# Fitting a helical minibinder to ribonuclease VapC

How does a small protein grip a surface where acidic side chains lie among leucines? Covering nonpolar atoms is favorable, but a carboxylate that loses its water needs a polar partner. This site on ribonuclease VapC from Pseudomonadota poses that problem.

Target sequence: MFYLDTSFVTPLLLTEPSSTDVEAYLGQLPAGSLYISHWTALELASVVAREVRMKRLSVVHANTVLVEFDSLVTDSLNVLMPTIGDFGLAREYVEHFAAGLRGGDALHLAIAANHGARKILTLDAGFIAAGNQLKLPVTRGIKP

Starting binder sequence: GERRRRLERELARLRARLRELRRQYAEARRRRAERGGGSDDELDAEIRYLHQQKPDTQLKIGRVLRQLM

Backbone model:
Amino acid sequence: MFYLDTSFVTPLLLTEPSSTDVEAYLGQLPAGSLYISHWTALELASVVAREVRMKRLSVVHANTVLVEFDSLVTDSLNVLMPTIGDFGLAREYVEHFAAGLRGGDALHLAIAANHGARKILTLDAGFIAAGNQLKLPVTRGIKP
Amino acid sequence: GERRRRLERELARLRARLRELRRQYAEARRRRAERGGGSDDELDAEIRYLHQQKPDTQLKIGRVLRQLM
């Protein structure tokens, strides 16, 4: 199981410097091994909404991106339902104050940990640093 | 322009491919369920092949969509 946070999914849908490398990395993994959560889905919609507000994406293209994300969910991604235990563990992660972990990132880590993810993939350096302090299998997977 | 029309044709081709892969995968899964727990190496290989072709095709669709945006 490879758990993807929102930053690792977004390059498949919006052009970013990492898009080619993320495509290549994920294309080498076995079918059925990629996991996100419903928290990922909400955050992805928020990213798209922000791109529209900042005038970097038209409403038409935003809708196209969301339709394509739904297709990925249907055919290529496994979606985990966050549980009350995940929120509880996420709170414990936030309470490790030295890690500097934000609540949304903590929820990703908790969902992934409670489901036994072998790797937690993110492009966010702060997320990686926090996950390493918590001894979680967080990695960028691709070169910076 | 001609580049945009080419990308739109490629997108349509890839979307048609994905629809057919979904149909083939669903059919192969139904045949496997009807066979129960017995061994069927050829059918199992077909299911694994189709299962992998779907995300491979979706990555190509995403690449074309990003070029159109």

All structures and effects here are computed predictions, plausible but untested by experiment. Mutations are always in the binder, and each trial modifies and is compared with the best design so far.

## Trial 1: L59F and R63L

On binder helix 2, L59 grazes target L12, E23 and G27, while R63 forms a salt bridge with E23. What does a more hydrophobic pair do?

Prediction: Affinity decreases, and the variant has no reliable pose. Losing the salt bridge may contribute, but the mutations are not tested separately.

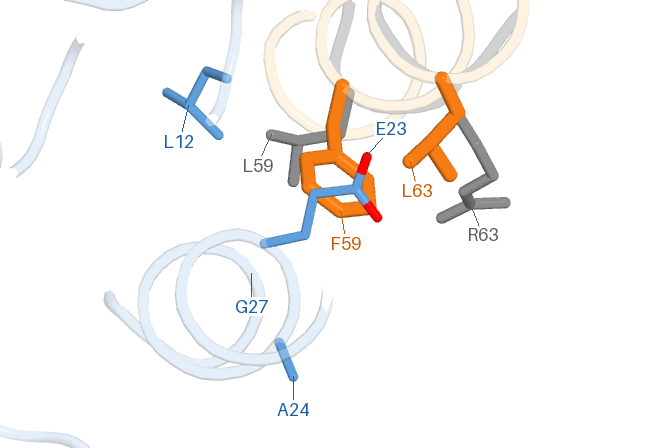
L59F and R63L overlaid on the earlier pose, with old side chains gray, new ones orange, and target L12, E23, A24 and G27 blue. Only one of the repeated predictions is pictured each time, with dashes for its possible hydrogen bonds; the text follows the consensus of the predictions, so the two can differ.

## Trial 2: K54N

K54, on helix 2, pairs with target D75. Can neutral asparagine take over?

Prediction: Affinity decreases, leaving the binder's placement uncertain. Asparagine probably cannot reproduce lysine's charge pairing or reach.

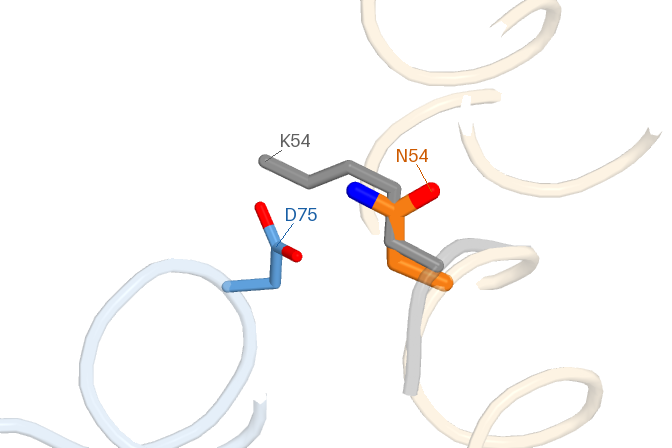
K54N on the earlier pose, beside target D75.

## Trial 3: L68M

Binder L68, late in helix 2, makes no consistent target contact. Does methionine there matter?

Prediction: The modelled affinity decreases and no dependable pose emerges. The contacts do not explain why.

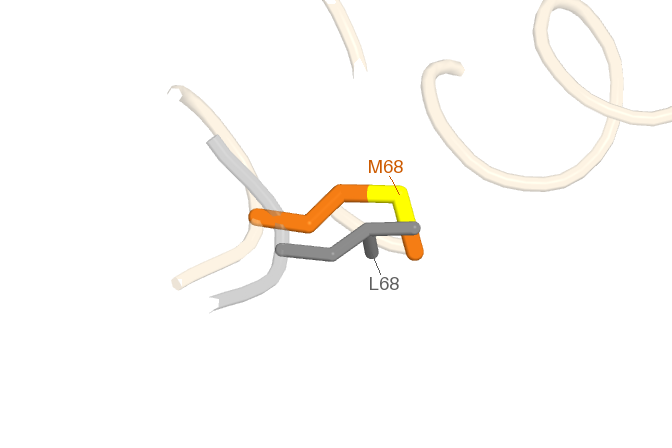
L68M, with no target residue near enough to draw.

## Trial 4: K54R

What if K54, the partner of target D75, becomes arginine, another cation?

Prediction: Affinity decreases, with the new contacts unresolved. Charge alone seems insufficient, so lysine's shape may matter too.

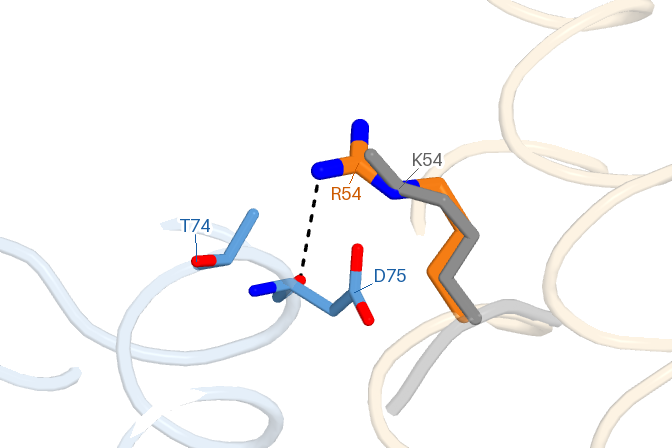
K54R near target T74 and D75.

## Trial 5: R22H

From helix 1, R22 hydrogen-bonds to target S71 and lies against D75 in a salt bridge. How does histidine compare?

Prediction: Affinity decreases, and the binder cannot be placed reliably. Shorter and mostly neutral, histidine likely cannot serve both partners.

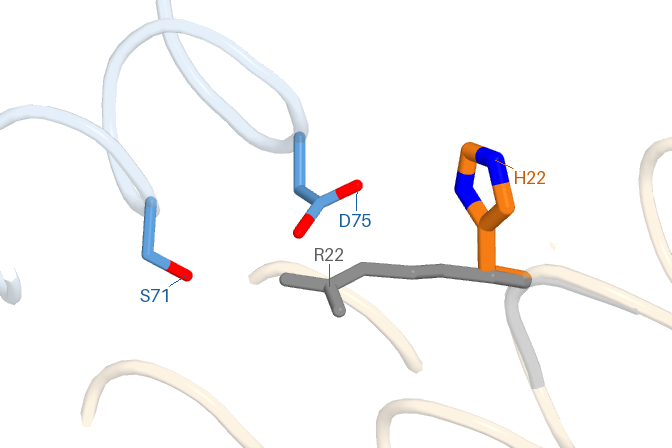
R22H on the earlier pose, with target S71 and D75.

## Trial 6: H51N and Q58E

On helix 2, H51 touches target A31, while Q58 hydrogen-bonds to S71, D75 and S76 and rests against L72. What follows from asparagine and glutamate here?

Prediction: Affinity decreases, with no clear pose. E58 may repel target D75, though H51N could also contribute.

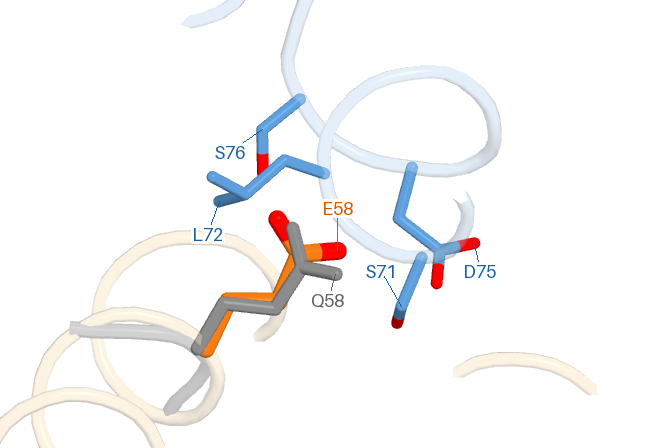
Q58E on the earlier pose, among target S71, L72, D75 and S76.

## Trial 7: G62K and L65Q

Further along helix 2, G62 brushes target L12 and E68, and L65 leans on T64 and E68. Do lysine and glutamine suit this patch?

Prediction: Together they decrease computed affinity. The geometry is uncertain, but crowding by lysine or lost leucine packing could be responsible.

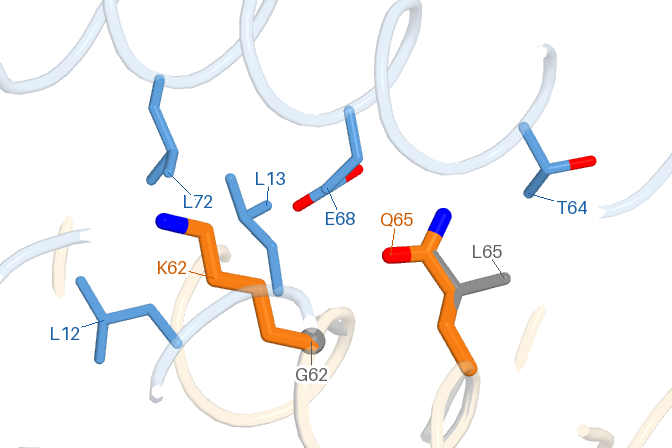
G62K and L65Q on the earlier pose, near target L12, T64 and E68.

## Trial 8: K54L

Can nonpolar leucine replace K54 opposite target D75?

Prediction: Affinity decreases, without a trustworthy pose. Taken with K54N and K54R, this suggests that lysine's combination of charge and shape suits the position.

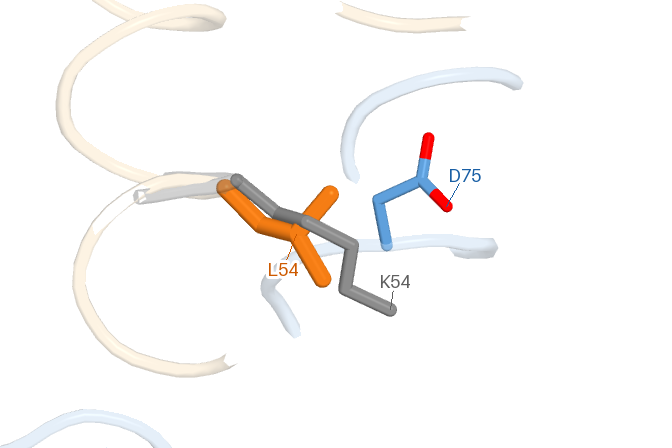
K54L on the earlier pose, facing target D75.

## Trial 9: R63S

R63 pairs with target E23. What happens with a small serine instead?

Prediction: Affinity decreases and the docking is unclear. This lone mutation suggests that the salt bridge is useful.

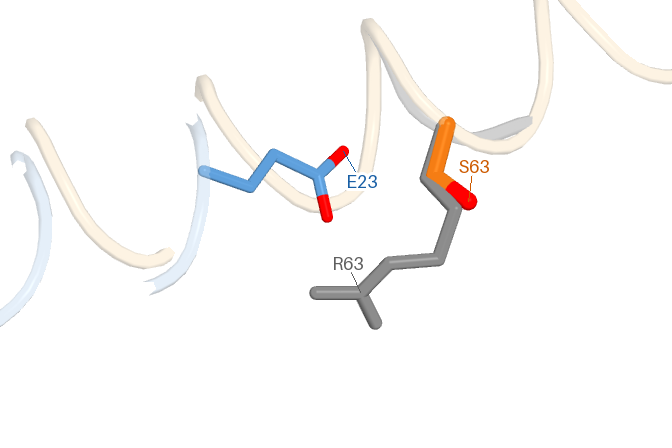
R63S on the earlier pose, beside target E23.

## Trial 10: R66Y

R66, on helix 2, lies along target L12 through T15, hydrogen-bonds to the L12 backbone and pairs with E23. How does tyrosine fare?

Prediction: Expected affinity decreases, and no convincing arrangement appears. A neutral ring probably cannot combine arginine's polar roles.

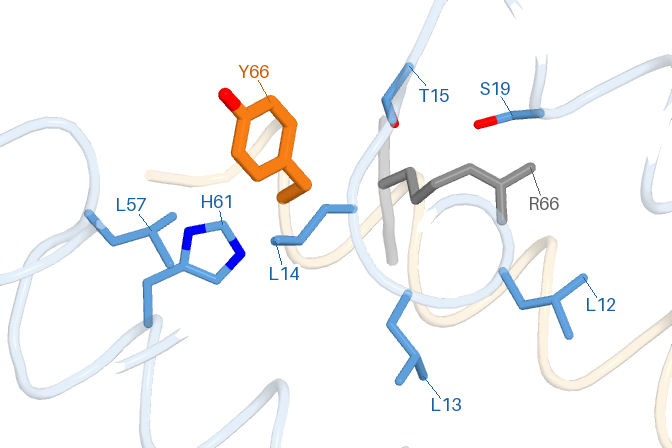
R66Y near target L12 through T15, S19, L57 and H61.

## Trial 11: R63S and M69Q

R63 bridges to target E23, and the binder's terminal M69 touches target H61 and V65. What if both become neutral and polar?

Prediction: Affinity decreases, with no settled pose. R63S is already unfavorable alone, so the effect of M69Q is unknown.

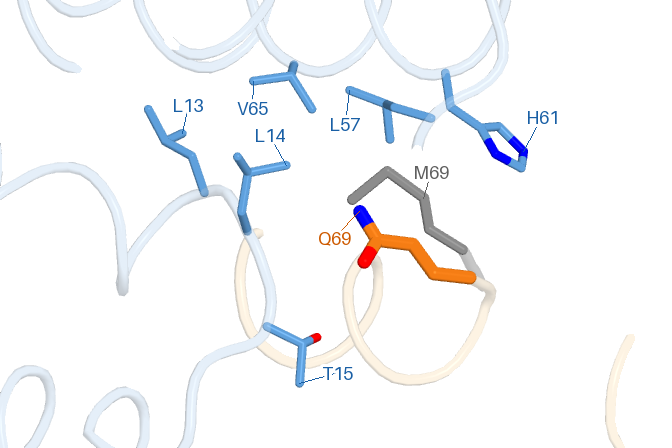
M69Q on the earlier pose, near target L14, L57, H61 and V65.

## Trial 12: R22G and Q58R

R22 and Q58 both engage target S71 and D75. Can arginine move to position 58, leaving glycine at 22?

Prediction: Affinity decreases, and the contacts are indeterminate. Glycine removes a salt bridge and may loosen helix 1, while arginine may fit poorly at 58. The starting sequence remains the best design so far.

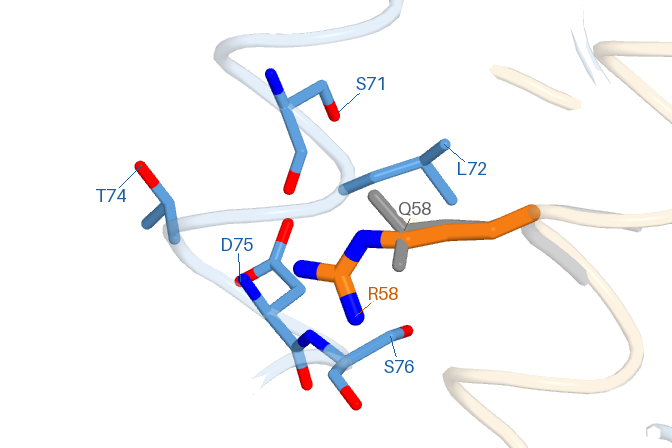
Q58R on the earlier pose, among target S71, L72, D75 and S76.

## Trial 13: Q58H

Q58 hydrogen-bonds to target S71, D75 and S76. What does a histidine ring do in its place?

Prediction: Affinity increases greatly, and Q58H is carried forward. H58 hydrogen-bonds to target E68, D75 and the S71 backbone, and nestles against S71, L72 and D75. Its rigid ring, with two nitrogens, plausibly links the acids while covering the leucine.

Elsewhere, binder P55 gains packing against target S76, and binder L59 against L12. K54 trades its D75 salt bridge for packing.

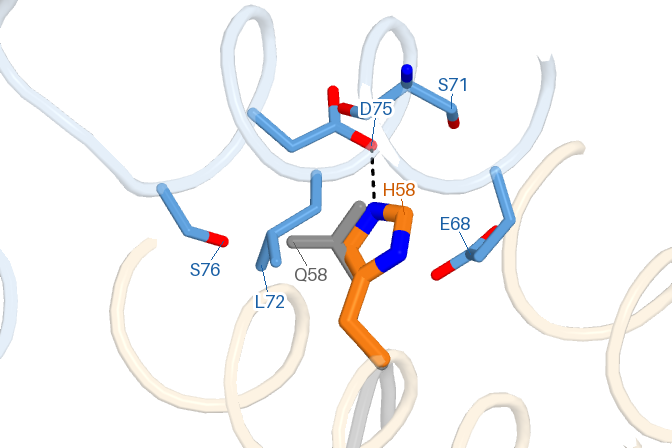
Q58H among target E68, S71, L72, D75 and S76.

## Trial 14: M69F

In the best design so far, M69 touches target L14, L57 and H61. Does an aromatic end make a difference?

Prediction: Affinity is essentially unchanged, so methionine stays. F69 contacts target H61 and T64, perhaps exchanging one patch for a comparable one.

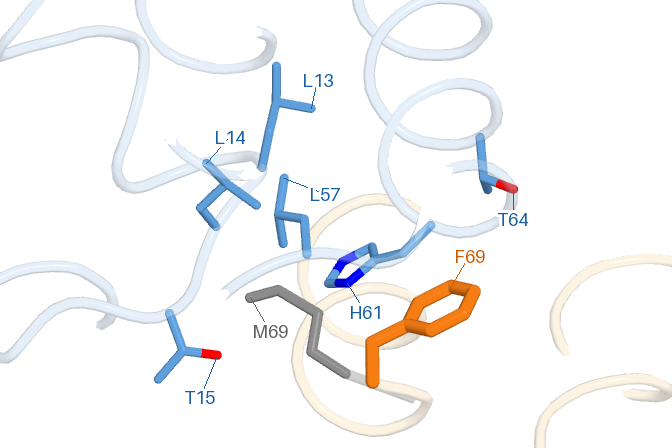
M69F near target L14, L57, H61 and T64.

## Trial 15: P55M and L59F

Within helix 2, P55 meets target S76, and L59 meets L12 and E23. What comes of larger nonpolar residues at both?

Prediction: Affinity increases, and both mutations are kept. M55 and F59 retain the same partners. Binder R48 gains contact with target A31, and H51 with S76. Binder Q52 leaves A31 to hydrogen-bond to the G27 backbone, while R66 loses its packing against L12.

Replacing proline may regularize the helix, and phenylalanine may fill space better, but neither can be credited alone. L59F also appears in trial 1, so its company evidently matters.

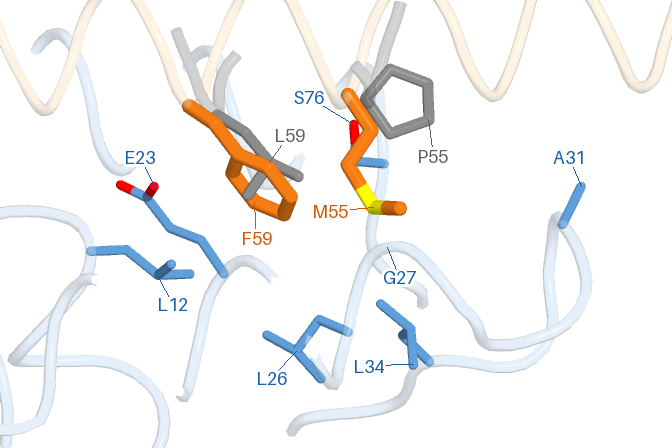
P55M and L59F with target L12, E23, A31 and S76.

## Trial 16: R22Q and L65Q

R22 engages target S71 and D75. Binder L65 covers target T64 and E68, and its backbone hydrogen-bonds to H61. Can glutamine fill both roles?

Prediction: Affinity decreases sharply, and neither mutation is kept. Q22 touches and hydrogen-bonds to target D75, but loses the salt bridge and the S71 bond. Q65 retains only E68. Binder R48 and I61 lose target A31 and E68 respectively, while F59 gains L26 and M69 gains V65. Lost charge pairing and nonpolar cover may both contribute.

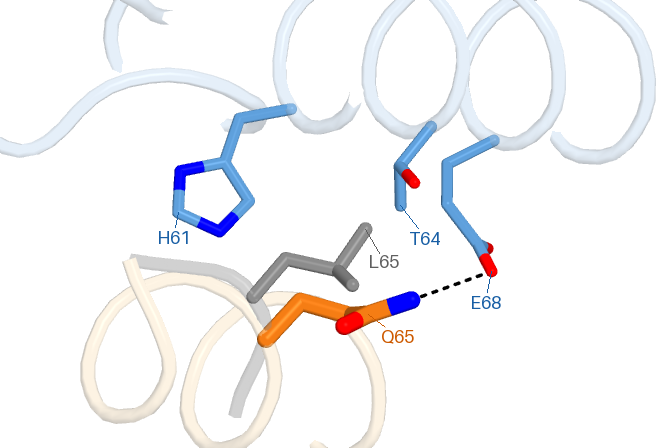
L65Q beside target H61, T64 and E68.

## What this target wants

The best design overall carries P55M, Q58H and L59F. Its predicted affinity is far above the start's, and its interface is modelled with confidence.

Final binder sequence: GERRRRLERELARLRARLRELRRQYAEARRRRAERGGGSDDELDAEIRYLHQQKMDTHFKIGRVLRQLM

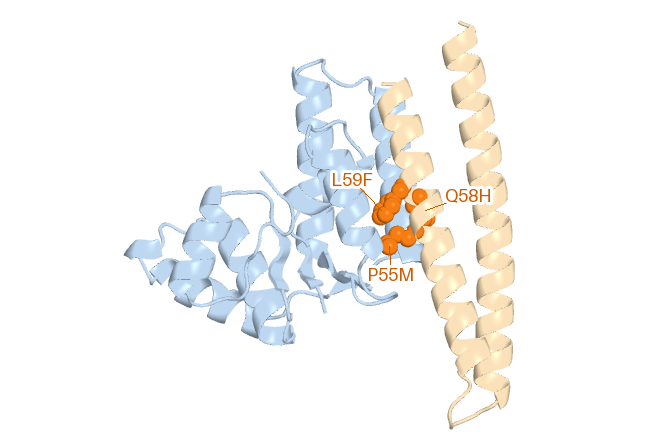
The final complex, with the target pale blue, the binder pale orange and the mutated side chains as orange spheres.

The predictions favor histidine at binder position 58, linking target E68 and D75 over L72. Around it they favor particular cations: R22 and K54 for D75, both salt-bridged in the final model, and R63 and R66 for E23, with R66 also bonding to the target's P11 and L12 backbone.

Nonpolar binder residues complete the interface: M55 and F59, supported as a pair, and probably L65, which is only mutated alongside other positions. Position 69 accepts methionine or phenylalanine.

The predictions argue against replacing those cations, even by swapping K54 for arginine, and against assuming that a noncontacting residue such as binder L68 is free to change. Glutamate or arginine at 58 and glutamine at 65 also look unpromising, though that evidence comes only from paired mutations.